An arginine projects from a loop of the target, the Apple domain of human plasma kallikrein, and meets both chains of the starting antibody Fv. All structures and outcomes here are predictions from modelling, and none has been checked by experiment.

Target: CHSKIYPGVDFGGEELNVTFVKGVNVCQETCTKMIRCQFFTYSLLPEDCKEEKCKCFLRLSMDGSPTRIAYGTQGSSGYSLRLC

Starting design: VH: EVQLVESGGGLVQPGGSLRLSCAASGFTFSDYSMNWVRQAPGKGLEWVGEIRPKTVKSTTHYAESVKGRFTISRDDSKNSLYLQMNSLKTEDTAVYYCARFNDMPIDDDDEDYQKFPWGQGTTVTVSS VL: DIVMTQTPLSLSVTPGQPASISCKSSQSLPNINGSLYLNWVLQKPGQSPQRLIYEASNRVSGVPDRFSGSGSGTDFTLKISRVEAEDVGVYYCMQSFHHLTFGQGTKLEIK

The predicted pose of the binder on its target:
Amino acid sequence: CHSKIYPGVDFGGEELNVTFVKGVNVCQETCTKMIRCQFFTYSLLPEDCKEEKCKCFLRLSMDGSPTRIAYGTQGSSGYSLRLC
Amino acid sequence: EVQLVESGGGLVQPGGSLRLSCAASGFTFSDYSMNWVRQAPGKGLEWVGEIRPKTVKSTTHYAESVKGRFTISRDDSKNSLYLQMNSLKTEDTAVYYCARFNDMPIDDDDEDYQKFPWGQGTTVTVSS
Amino acid sequence: DIVMTQTPLSLSVTPGQPASISCKSSQSLPNINGSLYLNWVLQKPGQSPQRLIYEASNRVSGVPDRFSGSGSGTDFTLKISRVEAEDVGVYYCMQSFHHLTFGQGTKLEIK
């Protein structure tokens, strides 16, 4: 079960959707509710945020793992809780 | 109450073009990916392609058999899905369905999530 | 591309007898067993397709409980415990993880 949130990490993959949500835990919940979503990135970049909501990138890959991982980013990433 | 209605089918010669439409109602069209699926006479179902929501720039994906000849588009203000078919071949003869597969379920609405609504289809015949 | 392969392609069944349809995917789908993305669809004569089973084993509301789905990994099965006349049509397995891809279909007829 991969419930952990990874600060400063971007999980790259094929994009299913992007939504604005209040907080990384809501982003993880959104990914968990979307059956194709395997992992997400919640961006804290100023251009990705407005009115206390920030972009939640909802993503997939063919094997369920990020196809690229970037470190030292402004945001947090994690996995769908359906993978538990 | 999700409804999908295809239109624009007809008879066309090989090499010709045709544009299909799908009118959607009963759901927030702009939130969903939409699909085209076809069925040649006496044959099975074949996925044609999809278009994703505008939030991911309405990216499209196509079956290899139609790539480069067919273009999927959407107009969210009109709740409409389109399939532009160019360089048509006799093998493209089929009933064409639009379909919504729910990959973004809404909390506590298990019945909408379970459903896989299809239109009634529109027939395209490509013959000389 | 994920290829779905069905067997048999045709069934002729005496009413009241069981039927079984197998579906294999060309690769495992994500998650522990891949069952989230395996669907069964029925197209009755003259009708548009309709979903019977979602997430490999869950019946869509209104589908009779004589229909059951099972399987994981790459191997999935649809069973009808007692075939009835209204069950005639073509049954497709469909993966919904990456695009929508269908098996070839299994035509069910009453003997």
């Amino acid at each position: 079960c991969h419930s952990k949130i990874y600060p400063g990490v971007d999980f790259g993959g094929e994009e299913l959707n992007v939504t604005f949500v209040k907080g990384v835990n809501v982003c993880q919940e959104t990914c968990t509710k979307m059956i194709r979503c395997q992992f997400f990135t919640y961006s804290l970049l100023p251009e990705d945020c407005k009115e206390e909501k920030c972009k939640c990138f909802l993503r997939l890959s063919m094997d369920g793992s990020p196809t690229r991982i970037a470190y030292g980013t402004q945001g947090s990433s994690g996995y769908s809780l359906r993978l538990c | 109450e999700v409804q999908l209605v295809e239109s624009g089918g007809g008879l066309v010669q090989p090499g010709g073009s045709l544009r299909l439409s799908c009118a959607a109602s009963g759901f927030t069209f702009s939130d969903y990916s939409m699909n085209w699926v076809r069925q040649a006479p006496g044959k099975g179902l074949e996925w044609v392609g999809e278009i994703r929501p505008k939030t991911v720039k309405s990216t499209t994906h196509y079956a290899e058999s139609v790539k480069g000849r067919f273009t999927i588009s959407r107009d969210d203000s009109k709740n409409s899905l389109y399939l532009q078919m160019n360089s048509l071949k006799t093998e493209d003869t089929a009933v064409y369905y639009c379909a919504r597969f729910n990959d973004m379920p809404i909390d506590d609405d298990d019945e909408d999530y379970q459903k896989f609504p299809w239109g009634q289809g529109t027939t395209v015949t490509v013959s000389s | 591309d994920i290829v779905m392969t069905q067997t048999p392609l045709s069934l002729s069944v005496t009413p009241g007898q069981p039927a079984s349809i197998s579906c294999k995917s060309s690769q495992s789908l994500p998650n522990i067993n891949g069952s989230l993305y395996l669907n069964w669809v029925l197209q009755k004569p003259g009708q548009s397709p309709q979903r019977l089973i979602y997430e490999a084993s869950n019946r869509v509301s209104g589908v009779p409980d004589r229909f059951s789905g099972s399987g994981s990994g790459t191997d999935f099965t649809l069973k009808i415990s007692r075939v009835e006349a209204e069950d005639v049509g073509v049954y497709y397995c469909m993966q919904s993880f990456h695009h929508l891809t269908f098996g070839q279909g299994t035509k069910l007829e009453i003997k």

Binder residues carry HC (heavy chain) or LC (light chain), and unlabelled residues, such as that arginine, Arg36, are the target's. Numbering is sequential along each chain. The baseline is the best design so far, initially the starting one.

## Variant 1: HC 55, LC 31

The mutations are HC threonine 55 to serine and LC asparagine 31 to arginine. The threonine hydrogen-bonds to Asn17, and the asparagine rests against Leu83. In terms of predicted binding, the pair leaves the binder on par with the baseline, which stays.

The serine keeps the Asn17 bond and adds one to the Val18 backbone, while the arginine only grazes Asp63 and Ser65. A small hydroxyl side chain seems sufficient at HC 55.

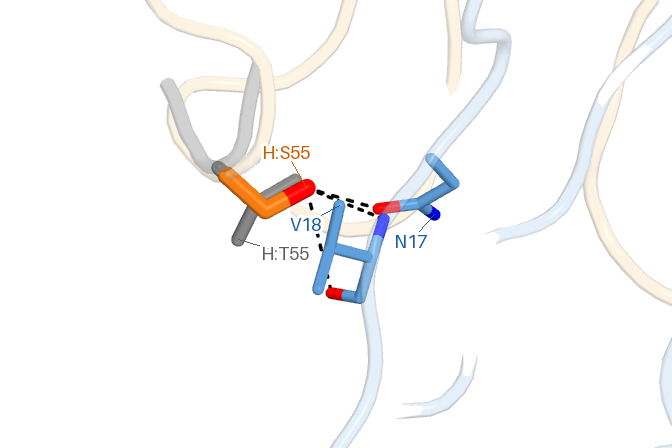
HC threonine 55 to serine beside Asn17 and Val18, with the old side chain gray, the new one orange and target residues blue. The close-ups each come from a single predicted structure, whose polar contacts are dashed; only those that persist from model to model count as bonds in the text.

## Variant 2: LC 96, LC 99

LC serine 96 and LC histidine 99, both just brushing Arg36, each go to tyrosine. The change sharply decreases predicted affinity and is dropped.

No reliable bound arrangement emerges. Two large rings may crowd the space around Arg36, but neither can be singled out.

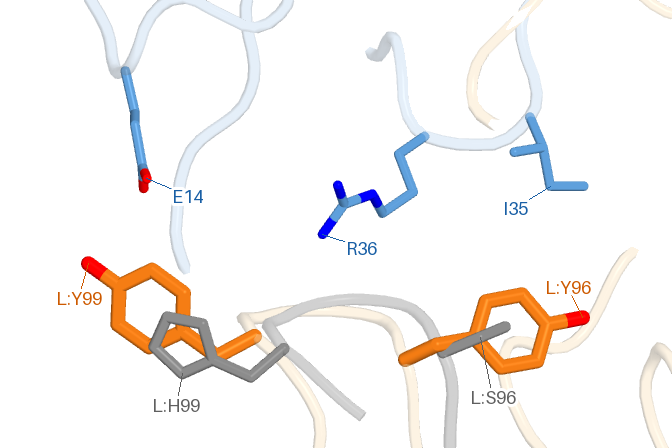
LC serine 96 and LC histidine 99 to tyrosine, with Glu14, Ile35 and Arg36.

## Variant 3: LC 97

LC phenylalanine 97 goes to leucine. Its ring lies across Gln38, Leu60, Ser61 and Met62, and its backbone hydrogen-bonds to Arg36. Versus the baseline, this is predicted to be about an equally good binder, so phenylalanine stays.

Leucine retains the backbone bond but packs only against Leu60. New contacts from LC Pro30 to Met62 and Gly64 may compensate.

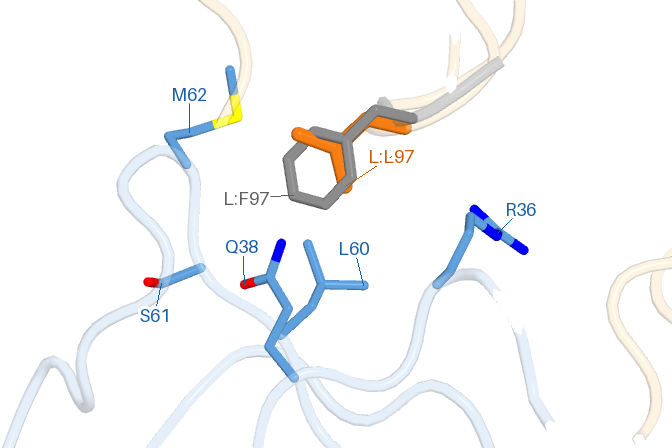
LC phenylalanine 97 to leucine, with Arg36, Gln38, Leu60, Ser61 and Met62.

## Variant 4: LC 55, LC 98

LC glutamate 55 goes to glutamine and LC histidine 98 to lysine. The glutamate skims Ile35, while the histidine hydrogen-bonds to Glu14 and contacts Met62. In modelled binding, the pair makes the binder inferior to the baseline and is set aside.

The glutamine settles against Ile35. The lysine keeps Met62 and forms a backbone hydrogen bond to Arg36, but misses Glu14 despite its complementary charge. That loss, or lost packing elsewhere, may account for the decline.

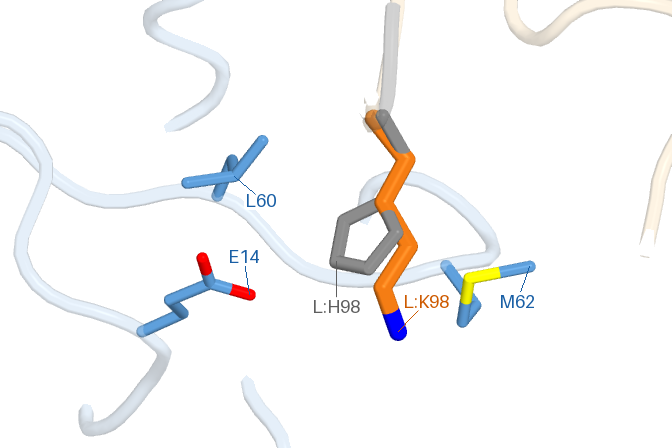
LC histidine 98 to lysine, with Glu14, Leu60 and Met62.

## Variant 5: HC 50, HC 107

HC glutamate 50, at the fringe of Arg36, goes to phenylalanine, and HC aspartate 107, without a lasting target contact, goes to glutamate. The change greatly decreases computed affinity and is discarded.

The complex cannot be placed with confidence. Replacing an acid near Arg36 with a bulky ring is a plausible cause, though it is not tested alone.

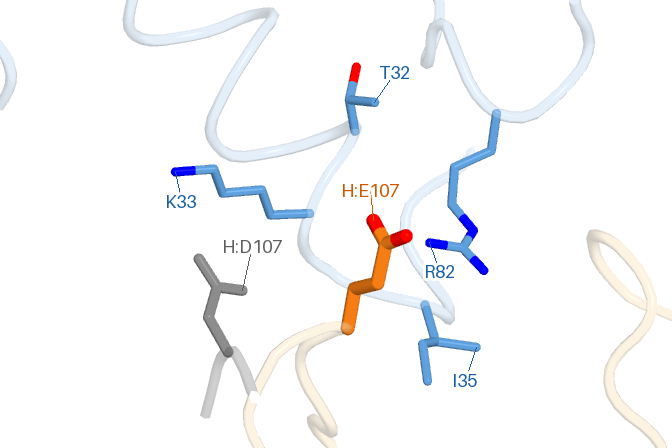
HC aspartate 107 to glutamate, with Thr32, Lys33, Ile35 and Arg82, the old binder overlaid on the new pose.

## Variant 6: HC 52, LC 31

HC arginine 52 goes to lysine and LC asparagine 31 to methionine. The arginine forms a salt bridge with Glu14 and a hydrogen bond to the Glu15 backbone, close to the like-charged Arg36. The asparagine touches Leu83. Versus the baseline, the variant is expected to bind about equally well, and it is not kept.

The lysine preserves both polar links, which may explain the tie. The methionine spreads over Gln38, Arg82 and Leu83, while LC Leu36 loses Arg82.

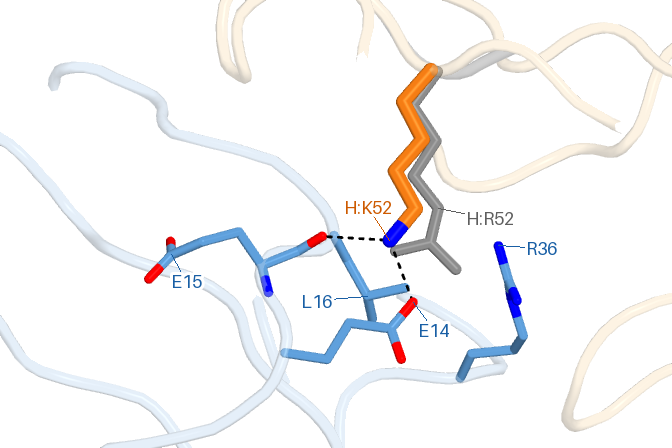
HC arginine 52 to lysine, with Glu14, Glu15, Leu16 and Arg36.

## Variant 7: HC 105, LC 37

HC proline 105 goes to tyrosine and LC tyrosine 37 to tryptophan. The proline sits against Lys33 and Met34. LC Tyr37 lies on Ile35 and Arg36, hydrogen-bonding to Gln38 and the Ile35 backbone. For predicted binding, the pair makes the binder far inferior to the baseline, which stands.

No dependable pose is found. Tryptophan is bulkier and lacks the hydroxyl, so it may fit poorly, but either mutation could contribute.

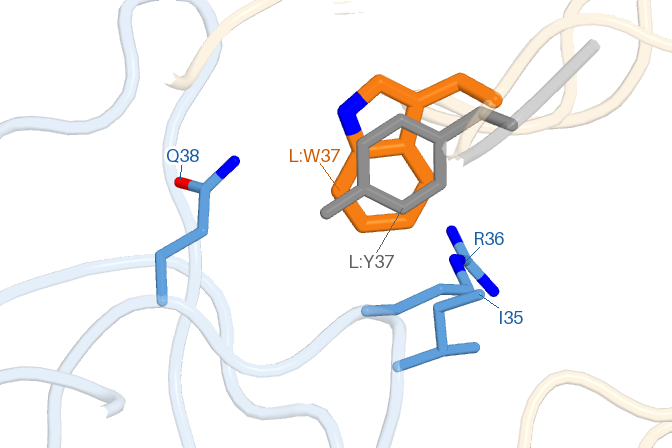
LC tyrosine 37 to tryptophan, with Ile35, Arg36 and Gln38.

## Variant 8: LC 37

LC tyrosine 37, which engages Ile35, Arg36 and Gln38, now goes to serine. The change probably decreases predicted affinity, and tyrosine is retained.

Serine scarcely reaches Ile35 and Arg36 and makes neither hydrogen bond. The ring likely serves both to pack and to hold the hydroxyl within reach of the target.

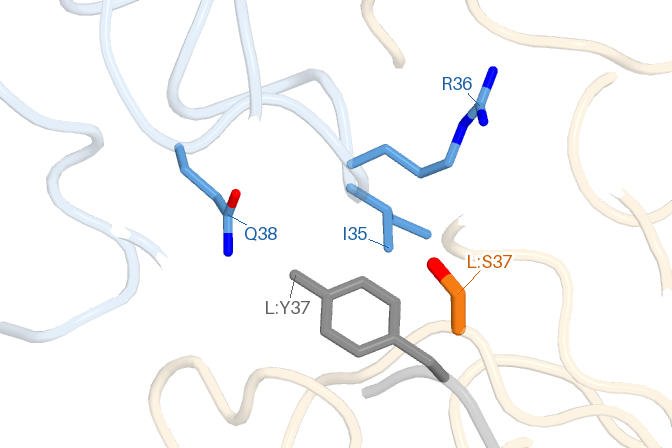
LC tyrosine 37 to serine, with Ile35, Arg36 and Gln38.

## Variant 9: HC 103, HC 113

HC aspartate 103, salt-bridged to Arg36, goes to tyrosine, and HC tyrosine 113, resting on Ile35, goes to phenylalanine. Versus the baseline, this is predicted to be a much weaker binder and is dropped.

The pose is too uncertain to give contacts. Losing the charge partner of Arg36 seems the likelier cause, although the mutations are not separated.

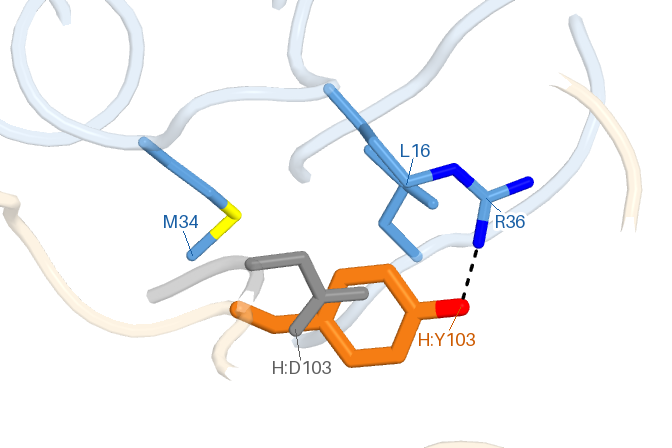
HC aspartate 103 to tyrosine, with Leu16, Met34 and Arg36.

## Variant 10: LC 97

LC phenylalanine 97, spanning Gln38, Leu60, Ser61 and Met62, goes to tyrosine. The change increases predicted affinity, and this variant becomes the baseline.

The ring keeps its packing and gains a hydrogen bond to the Ser61 backbone, though the backbone bond to Arg36 is no longer seen. The added hydroxyl presumably anchors the ring at the polar edge of this patch.

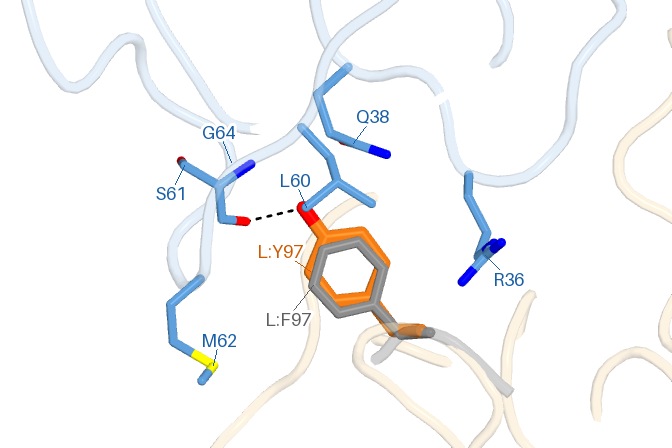
LC phenylalanine 97 to tyrosine, with Gln38, Leu60, Ser61 and Met62.

## Variant 11: HC 105, HC 115

HC proline 105, now touching only Lys33, goes to tyrosine, and HC lysine 115, with no persistent contact, goes to isoleucine. In computed binding, the pair leaves the binder level with the baseline and is not carried forward.

The tyrosine leans on Arg82 and bonds to Lys33 backbone to backbone, while the isoleucine stays unengaged. LC Leu36 loses Arg82, so one contact may simply replace another.

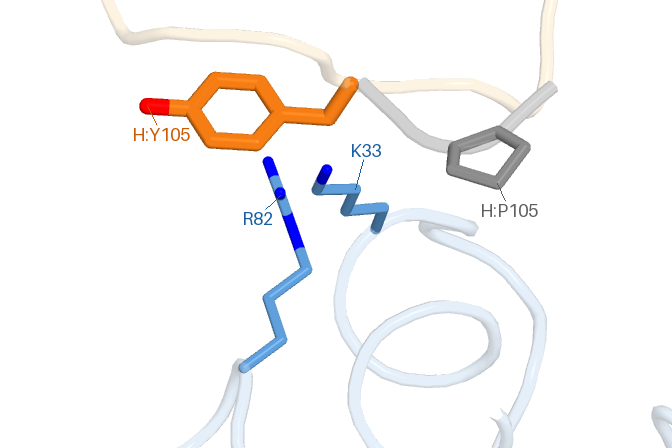
HC proline 105 to tyrosine, with Lys33 and Arg82, the old binder overlaid on the new pose.

## Variant 12: HC 52

HC arginine 52, linked to Glu14 and the Glu15 backbone, goes to alanine. The change does not appreciably alter predicted affinity, and arginine stays.

Alanine has no stable contact with the target. Relief of repulsion from Arg36 may offset the lost bonds, or, since lysine also ties, this position may contribute little.

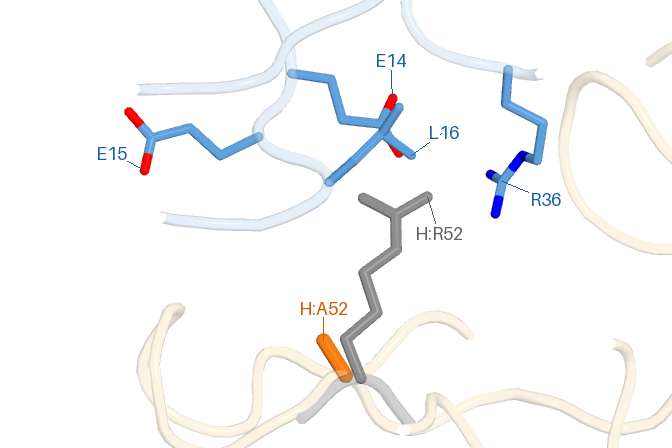
HC arginine 52 to alanine, with Glu14, Glu15, Leu16 and Arg36.

## Variant 13: HC 105, LC 29

HC proline 105, against Lys33, goes to tyrosine, and LC leucine 29, without a regular target contact, goes to serine. Versus the baseline, this variant is predicted to be the stronger binder, and both mutations are carried forward.

The tyrosine again makes the backbone bond with Lys33, and the serine hydrogen-bonds to the Asp63 backbone. Since the same tyrosine brings no gain in variant 11, the serine may matter more, but it is never tested alone.

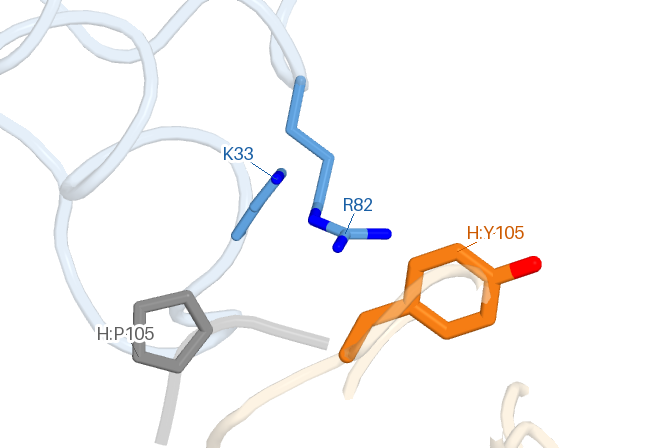
HC proline 105 to tyrosine beside Lys33 and Arg82, with the old binder superimposed on the new pose.

## Variant 14: HC 104, HC 105

HC methionine 104, lying against Lys33 and Met34, goes to tryptophan, and HC tyrosine 105, backbone-bonded to Lys33, goes to aspartate. In predicted binding, the pair makes the binder superior to the baseline, which it replaces.

The tryptophan covers Thr30, Met34 and Leu58. The aspartate keeps the backbone bond and adds a salt bridge with Arg82. Broader nonpolar packing and charge pairing may both help, in unknown shares.

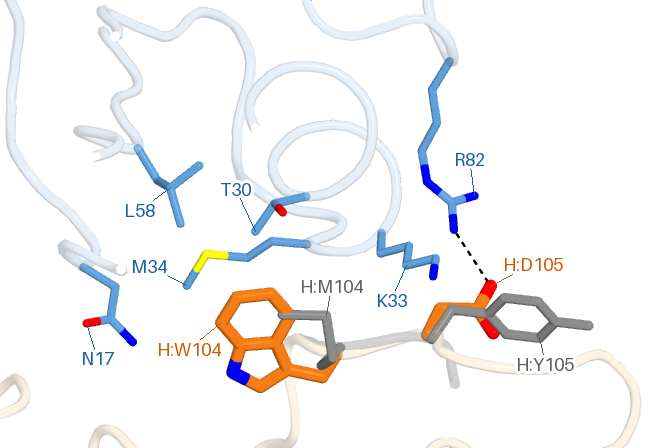
HC methionine 104 to tryptophan and HC tyrosine 105 to aspartate, with Thr30, Lys33, Met34, Leu58 and Arg82.

## Variant 15: LC 97

LC tyrosine 97, which contacts Gln38 and Leu60 and bonds to the Ser61 backbone, goes to glutamine. The change decreases modelled affinity, so tyrosine remains.

Glutamine bonds to the Met62 backbone but gives up the packing, and LC Ser29 and LC Asn31 lose their bonds to Asp63. Given that leucine is tolerated, this position appears to need nonpolar bulk.

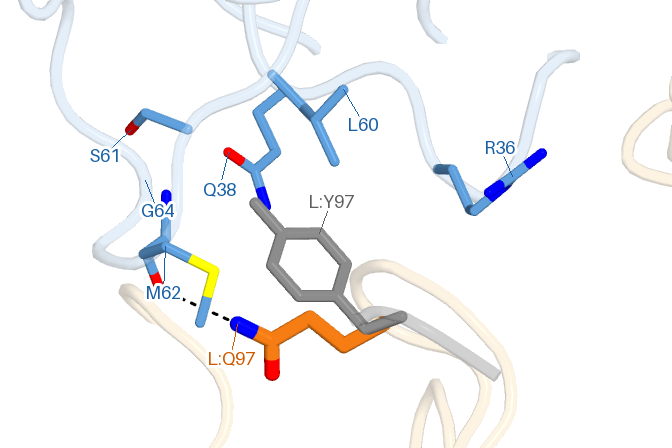
LC tyrosine 97 to glutamine, with Gln38, Leu60, Ser61 and Met62.

## The resulting design

The overall best is variant 14, predicted to bind far better than the start. It carries LC leucine 29 to serine, LC phenylalanine 97 to tyrosine, HC methionine 104 to tryptophan and HC proline 105 to aspartate.

Final design: VH: EVQLVESGGGLVQPGGSLRLSCAASGFTFSDYSMNWVRQAPGKGLEWVGEIRPKTVKSTTHYAESVKGRFTISRDDSKNSLYLQMNSLKTEDTAVYYCARFNDWDIDDDDEDYQKFPWGQGTTVTVSS VL: DIVMTQTPLSLSVTPGQPASISCKSSQSSPNINGSLYLNWVLQKPGQSPQRLIYEASNRVSGVPDRFSGSGSGTDFTLKISRVEAEDVGVYYCMQSYHHLTFGQGTKLEIK

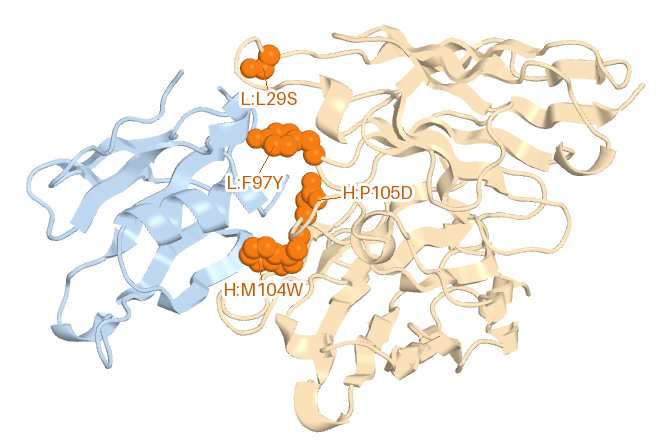
The whole final complex, with the target pale blue, the binder pale orange and side chains that differ from the start as orange spheres.

## What the target wants

The predictions favor acids at HC 50 and HC 103 to pair with Arg36, and tyrosine at LC 37 to span Ile35, Arg36 and Gln38. At LC 97 they favor nonpolar bulk against Leu60, best supplied by a tyrosine that also reaches the Ser61 backbone. Paired mutations support a large aromatic at HC 104 over Met34 and Leu58, an acid at HC 105 facing Arg82, and a small hydrogen-bonding residue at LC 29 near Asp63.

HC 52, HC 55 and LC 31 appear to tolerate the substitutions tried. The predictions disfavor glutamine at LC 97 and probably a short side chain at LC 37. With less certainty about the individual mutation responsible, they also argue against lysine at LC 98 and against larger rings around Arg36, at HC 50, HC 103, LC 37, LC 96 or LC 99.